# Reading a minibinder's interface with an S9 peptidase

The target is a bacterial protein containing a peptidase S9 prolyl oligopeptidase catalytic domain. The sequence shown may be just one domain of it.

Target sequence: MPFVAKDRDGKTDIWGVVTRPHPFDPKMKYPVIENIYAGPHGSFAPRSFNWWHRNHRELSMLGFYVVQMDGRGTSNRGKEFHQVSWRNLKDGGFPDRIAWIKALAKFEPNMDISRVGIYGGSAGGQNTAHALLLHGEFYKAGAADCGCYDNRIDKLWWNEQWLGYPVGPWYDENSCARYAANLRGRLFLSVGEADTNVDVKCSYDFRDALLAAGKKDQFEFHVVPGANHGAGESNEMREKRARFFESALGKPLAL

The site includes two helical stretches of the target, one bearing R54, R57, E58, M61 and L62, the other R238, E239, A242, R243 and E246. Target loops add H22, P23, F49, W52 and K251. The binder, an 82-residue miniprotein, meets this surface mainly through its second and third helices.

Starting binder: MTLEELKELIETEGEKFFDRFIKENNVKELTDSVAFLLSFEMFSKAIDLVEENPEAVKSDEDLDEAYSVMYKVLVRKVKERF

Modelled complex:
């Protein structure tokens, strides 16, 4: 189902989609999971009806609302909207995403926004980590796959478009490791052992930062043997991710 | 294929999958871990059958009807077995 709500300033329409839990019981409250890719290249939320979002259907049949939207900083919504990402990838459009989910909850009384999770891969993996580290009052659980958690390590050509050149202090300000001590919720981290797209060091350094911050009991770390980029989307890893969300966010509850 | 034919296929394949899963995994007790894995794999099978027969579904309501079949199989078979 499509849904639209205003951005953080009340000015710009944010378009997204919501998938209800299936089967749906109007007497129940359900946790919510966001599918995120808020990289500054392109729009992530579908502009048309899309029946075939497998990941959304898998989670919805396990008792989750699943949401996907465009936030501030994506390339399809105009220059000012897009420019929020300049040297500020950690924003991730989260003020807009949180406002959108809260607006949706006014129309979906069966949504339990006290139990919101988030998942994504690659740039969406970095976004997921930022959500848990910088917006942990709202996002309680995150599953991040093959994330670019430190923009100084990999993807220089991509990072120079948004963080500038030469490397400045804002590269560190967007690093997930800088905020490891902020983790309040739970993280599920996955990486392919043989990733040729995003250097696996991004994931290992983030794990080490979480350990150094005393967060050992708040995250899982999964290295998928022999896998390349996107290892978290294999059948086995999607099952583990779904189990993580059930553990972290709980089952549907009676109203 | 029609929506009703797809629903019959999902029911037949769901019952076969449930019985095979129980037998092959020697399931004696429906623990939380076993129930989760069984549910995930049965719903994944339903999604496969729908994706293989896209002409049978024309709306969100059709999708909901098709997926409801697998949910009902799971609930019924669990109740009958456990």
């Amino acid at each position: 189902m499509p849904f639209v709500a205003k951005d953080r300033d009340g000015k710009t329409d944010i378009w997204g989609v919501v998938t209800r839990p299936h089967p749906f019981d109007p007497k129940m409250k359900y946790p919510v999971i966001e599918n995120i890719y808020a990289g500054p290249h392109g729009s992530f939320a579908p502009r048309s009806f899309n029946w075939w979002h497998r990941n959304h259907r898998e989670l919805s049949m396990l008792g989750f609302y699943v949401v996907q939207m465009d936030g501030r900083g994506t390339s399809n919504r105009g220059k000012e909207f897009h420019q929020v990402s300049w040297r500020n990838l950690k924003d991730g459009g989260f003020p807009d995403r949180i406002a959108w989910i809260k607006a949706l909850a006014k129309f979906e009384p069966n949504m339990d926004i006290s139990r919101v999770g988030i998942y994504g891969g690659s740039a969406g993996g970095q976004n997921t980590a930022h959500a848990l580290l910088l917006h942990g009052e709202f996002y309680k659980a995150g599953a991040a796959d093959c994330g670019c958690y430190d923009n100084r390590i990999d993807k220089l050509w991509w990072n120079e478009q948004w963080l500038g050149y030469p490397v400045g202090p804002w590269y560190d300000e967007n690093s997930c490791a800088r905020y490891a001590a902020n983790l309040r919720g739970r993280l599920f981290l996955s990486v392919g052992e043989a990733d040729t797209n995003v250097d696996v060091k991004c994931s290992y350094d983030f794990r080490d930062a979480l350990l150094a911050a005393g967060k050992k009991d708040q995250f899982e770390f999964h290295v998928v043997p022999g896998a390349n980029h996107g290892a978290g989307e294999s059948n086995e890893m999607r099952e583990k991710r779904a189990r993580f969300f059930e553990s972290a966010l709980g089952k549907p509850l009676a109203l | 294929m029609t929506l009703e034919e797809l629903k019959e296929l999902i029911e037949t394949e769901g019952e076969k999958f449930f019985d095979r899963f129980i037998k092959e995994n020697n399931v004696k007790e429906l623990t939380d871990s076993v129930a989760f894995l069984l549910s995930f794999e049965m719903f994944s099978k339903a999604i496969d059958l729908v994706e293989e027969n896209p002409e049978a579904v024309k709306s969100d309501e059709d999708l909901d009807e098709a997926y409801s079949v697998m949910y009902k199989v799971l609930v019924r078979k669990v109740k009958e077995r456990f």

Nothing here is measured in a laboratory: the structures are predicted, and each effect is judged from the computed interface. Every mutation is in the binder, and each mutant is built on and compared with the current lead, the best design so far.

## Helix 2 and its neighbours on the target

Problem: Binder A35, in helix 2, has no stable contact with the target. What does A35→R do?

Solution: The modelled interface improves, and this mutant becomes the current lead. R35 forms a salt bridge with target E246, which probably outweighs its closeness to the positive target residues R243 and K251. Elsewhere, binder D32 comes near the like charge of target E246, and binder D60 loses its salt bridge to target R57.

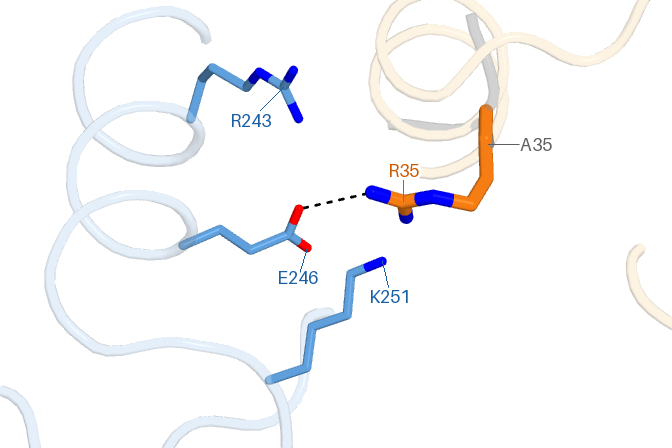
A35→R beside target R243, E246 and K251, with the old side chain gray, the new one orange and target residues blue. Throughout, dashed lines are the polar contacts of just the one model drawn; a bond that most other predictions lack is treated as absent in the text.

Problem: Binder F36, in helix 2, rests against target L62, A242, R243 and E246. How does F36→Y fare?

Solution: The mutant is far less likely to bind, by the model, so F36 stays. No reliable bound arrangement emerges, leaving no contacts to inspect. Tyrosine adds only a hydroxyl, which suggests that this spot poorly accommodates extra length or polarity.

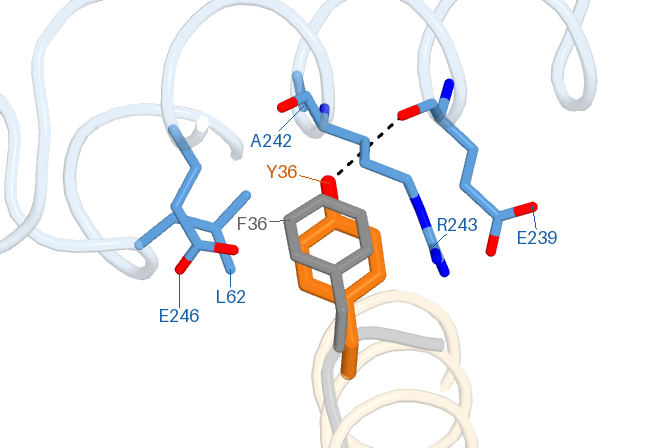
F36→Y among target L62, E239, A242, R243 and E246.

Problem: One turn along, binder F40 touches target E58, L62, R238, E239 and A242. What follows from F40→S?

Solution: Predicted binding is much weaker, and the mutation is dropped. The model cannot place this binder with confidence. Small, polar serine presumably leaves a gap where a bulky side chain spans the two target helices.

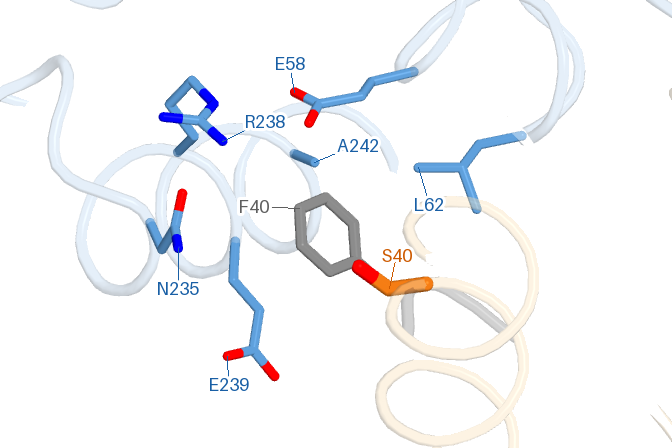
F40→S, overlaid on the current lead's pose, with target E58, L62, R238, E239 and A242.

Problem: F36→H puts a different ring where binder F36 meets target L62, A242, R243 and E246. What is the effect?

Solution: The mutant is expected to be a weaker binder and is set aside. H36 lies against target E239, A242 and R243 and hydrogen-bonds to E239, but no longer touches L62 or E246. A smaller, more polar ring seems to sacrifice packing that the hydrogen bond cannot repay.

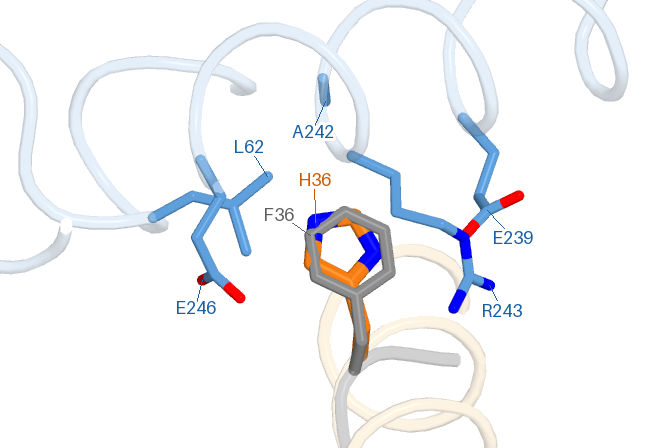
F36→H with target L62, E239, A242, R243 and E246.

Problem: Farther along helix 2, binder I47 lies against target R54, R57 and E58. What happens with I47→A?

Solution: The modelled interface deteriorates sharply, so I47 remains. Alanine reaches only target R54. Charged side chains have nonpolar stems, and isoleucine probably covers these in a way a methyl group cannot. New contacts from binder D60 and L63 to target R57 do not make up the difference.

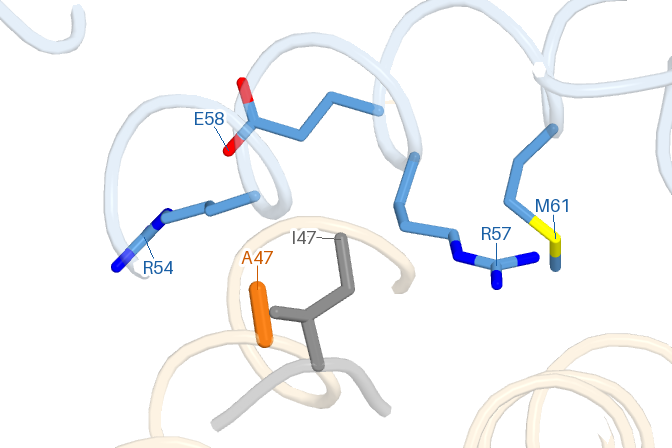
I47→A beside target R54, R57, E58 and M61.

Problem: Binder E41, in helix 2, sits close to target E239. How does E41→R compare with the current lead?

Solution: It is predicted to bind much more tightly and takes over as the current lead, carrying both R35 and R41. The new arginine forms a salt bridge with target E239, where two negative charges previously faced each other. Relief of that repulsion may account for much of the gain, though this mutant alone cannot separate it from the new attraction.

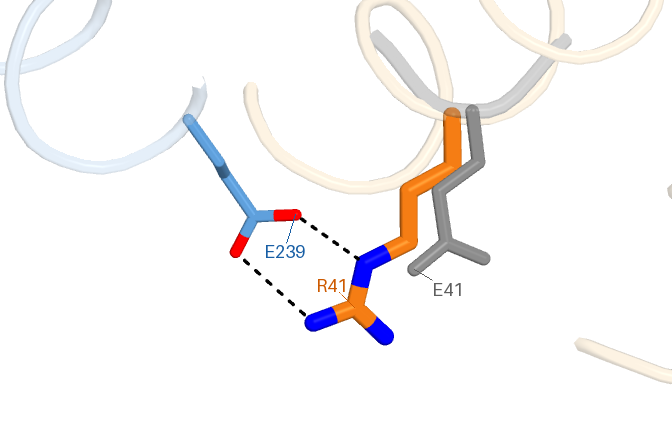
E41→R opposite target E239.

## Helix 3 near target M61

Problem: Binder Y67, in helix 3, hydrogen-bonds to target H53 and touches H53, R57 and M61. What does Y67→L bring?

Solution: The mutation is expected to enhance affinity and joins the current lead. L67 keeps the contacts with target R57 and M61 while giving up H53. Binder I47, E51 and L63 all gain contact with target W52, so the smaller side chain may let the helices settle more closely against that loop.

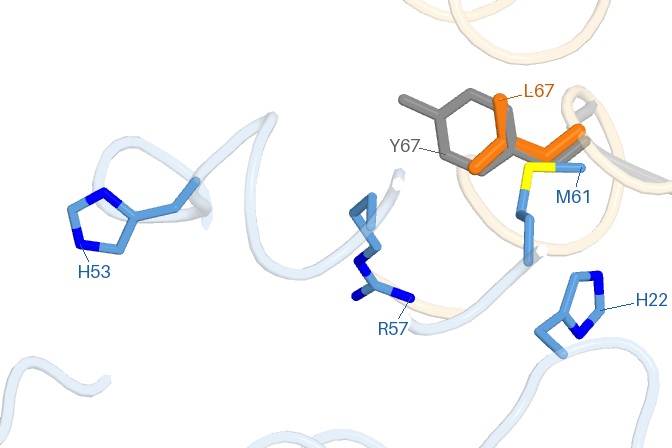
Y67→L with target H22, H53, R57 and M61.

## The middle of helix 2

Problem: Binder F40 lies amid target E58, L62, R238, E239 and A242. What comes of adding a hydroxyl through F40→Y?

Solution: Predicted affinity is about the same, and the current lead keeps F40. Y40 touches target E58, E239 and A242 and hydrogen-bonds to E58, while binder S44 loses its own bond to that glutamate. Contacts with target L62 and R238 also go, so gains and losses may roughly cancel.

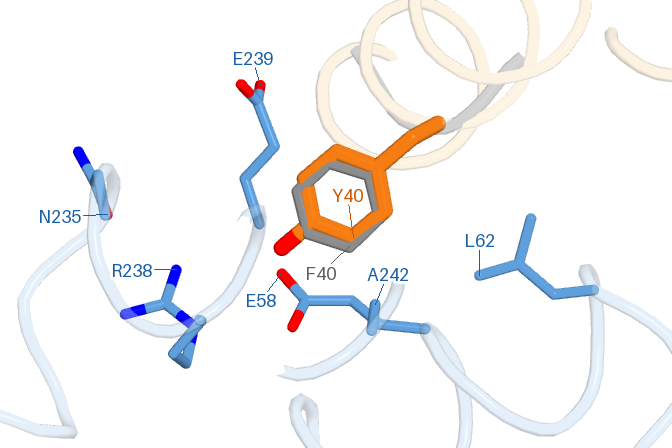
F40→Y among target E58, L62, R238, E239 and A242.

Problem: With R41 and L67 in the binder, F36 still contacts target L62, A242, R243 and E246. How does F36→Y fare in this setting?

Solution: The mutant is expected to be a far weaker binder and is not kept. Y36 retains those neighbours and adds a hydrogen bond to the backbone of target A242, so its own contacts do not explain the result. Burying the hydroxyl may be costly, or may shift nearby side chains: binder D32 loses its salt bridge to target R243, although some like-charge pairings disappear too.

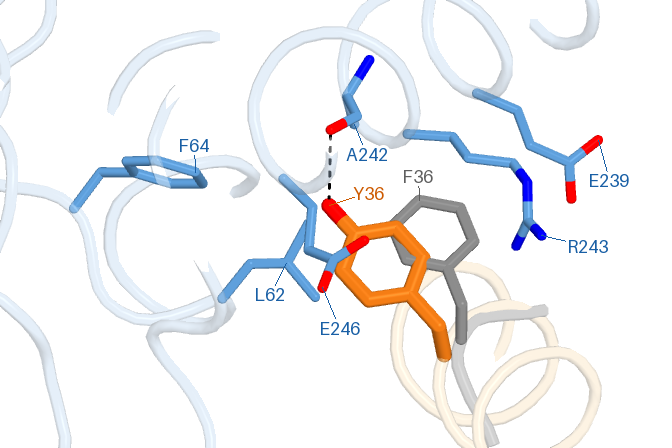
F36→Y with target L62, F64, A242, R243 and E246.

Problem: Binder S44 has a hydrogen bond to target E58 and a backbone hydrogen bond with target R54. What does S44→A change?

Solution: The modelled interface is about as good as before, and S44 is retained. Alanine preserves the backbone bond but loses the one to target E58, and binder F40 loses touch with target R238. The serine hydroxyl apparently contributes little, perhaps because water can satisfy the glutamate equally well.

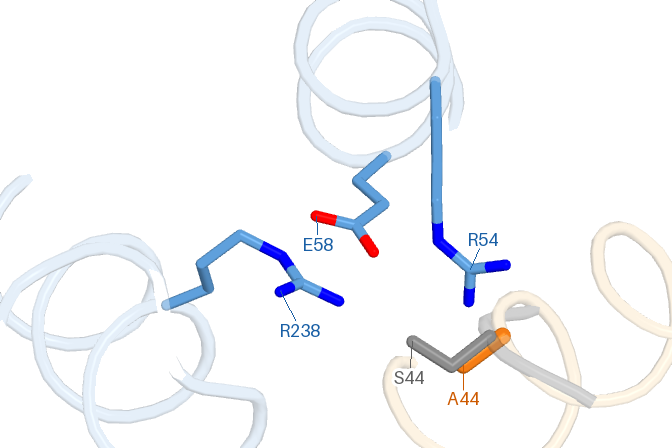
S44→A near target R54, E58 and R238.

Problem: Binder R41 forms a salt bridge with target E239. What is the result of R41→Q?

Solution: By the model, the mutant is about equally likely to bind, and R41 stays. Neutral glutamine hydrogen-bonds to target E239. This suggests that the earlier gain at this position comes mostly from removing the negative charge, with a positive one being optional.

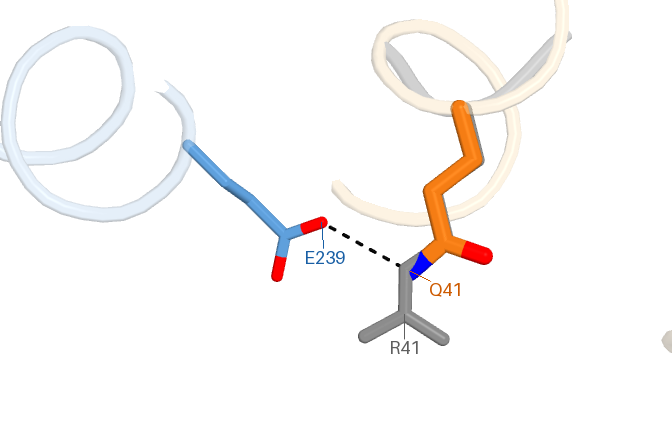
R41→Q opposite target E239.

## Along helix 2 and into the following loop

Problem: In the current lead, I47 contacts target W52, R54, R57 and E58. How does I47→K perform?

Solution: The mutation is expected to reduce affinity greatly and is discarded. K47 touches target R54 and E58 and forms a salt bridge with E58, but leaves W52 and R57 and approaches the positive R238. Binder D48 also loses its salt bridge to target R54. Lost packing and a charge placed among arginines probably cost more than the new pairing returns.

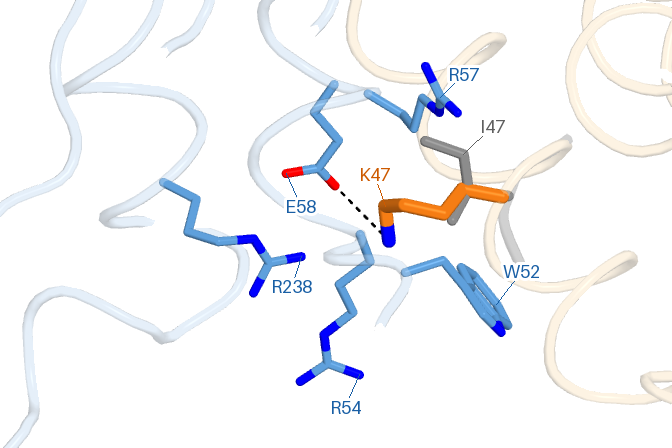
I47→K among target W52, R54, R57, E58 and R238.

Problem: Binder V57, in the loop after helix 2, makes no consistent target contact in the current lead. What does V57→A do?

Solution: Expected affinity is essentially unchanged, and the current lead stands. Alanine makes no lasting contact either, so trimming this side chain probably removes nothing the interface relies on.

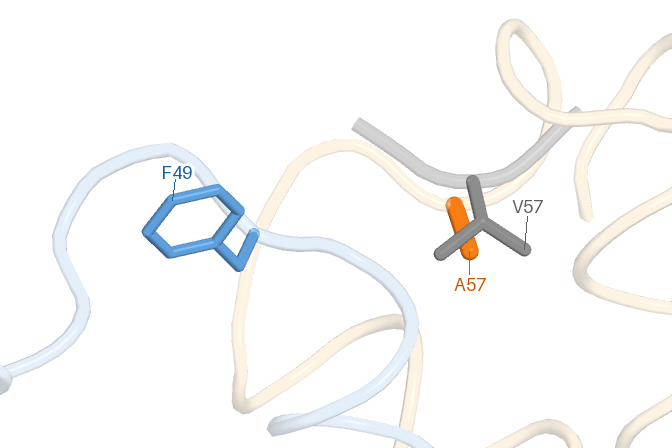
V57→A with target F49.

Problem: F36→V puts a branched aliphatic side chain where the binder's ring touches target L62, A242, R243 and E246. What follows?

Solution: The mutant is predicted to bind more weakly, so F36 remains. Valine keeps target R243 and E246 but misses L62 and A242, and binder D32 loses its salt bridge to target R243. Being hydrophobic appears insufficient here without the reach of phenylalanine.

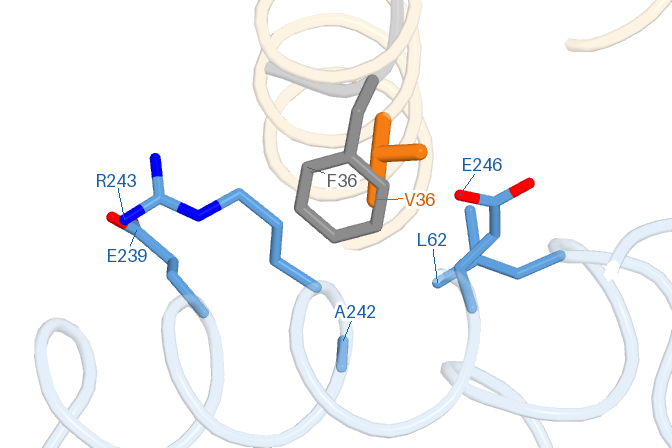
F36→V beside target L62, E239, A242, R243 and E246.

Problem: Binder F40 spans target E58, L62, R238, E239 and A242. How does F40→I compare?

Solution: Predicted binding holds about level, and the mutation is not carried forward. I40 contacts target E58, L62 and E239, so it still links both target helices. Nonpolar bulk seems to matter more here than an aromatic ring.

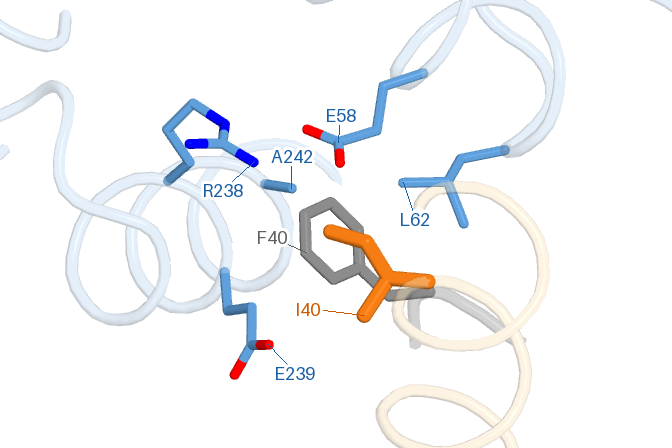
F40→I among target E58, L62, R238, E239 and A242.

Problem: Binder I47 nestles against target W52, R54, R57 and E58. What is the effect of I47→E?

Solution: The modelled interface deteriorates greatly, and I47 is kept. E47 touches target R54 and forms a salt bridge with R57, but loses W52 and E58. Binder F43 also parts from target L62. Since alanine, lysine and glutamate all fare badly, the likely need is for a sizeable nonpolar side chain.

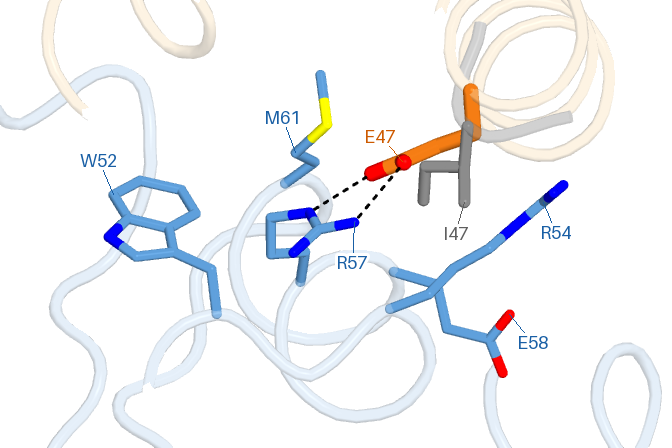
I47→E with target W52, R54, R57, E58 and M61.

## The whole interface

The best design of the series carries A35→R, E41→R and Y67→L. It is predicted to bind far more tightly than the starting binder, and its interface is modelled with confidence.

Final binder: MTLEELKELIETEGEKFFDRFIKENNVKELTDSVRFLLSFRMFSKAIDLVEENPEAVKSDEDLDEALSVMYKVLVRKVKERF

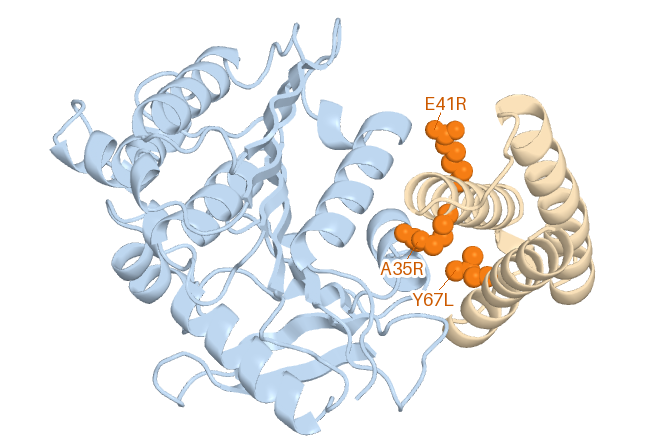
The final complex, with the target pale blue, the binder pale orange and the side chains that differ from the start as orange spheres.

The predictions favor a nonpolar ridge along binder helix 2, carried by positions 36, 40 and 47. Position 36 does best with phenylalanine, reaching target L62 and A242. Position 40 needs bulk between the target helices, with phenylalanine, tyrosine and isoleucine about equal. Position 47 prefers isoleucine against target W52, R54, R57 and E58, despite the charges around it.

Beside that ridge, the predictions favor arginine at binder position 35, near target E246, and arginine or glutamine at 41, facing target E239. On helix 3, leucine is preferred to tyrosine at 67, against target R57 and M61. Binder S44 and V57 each tolerate alanine.

The choices to avoid in the binder, by the model, are glutamate at 41, serine at 40, alanine or either charge at 47, and histidine, valine or especially tyrosine at 36. At positions 36 and 47, a new hydrogen bond or salt bridge is no substitute in these predictions for a well-fitting nonpolar side chain.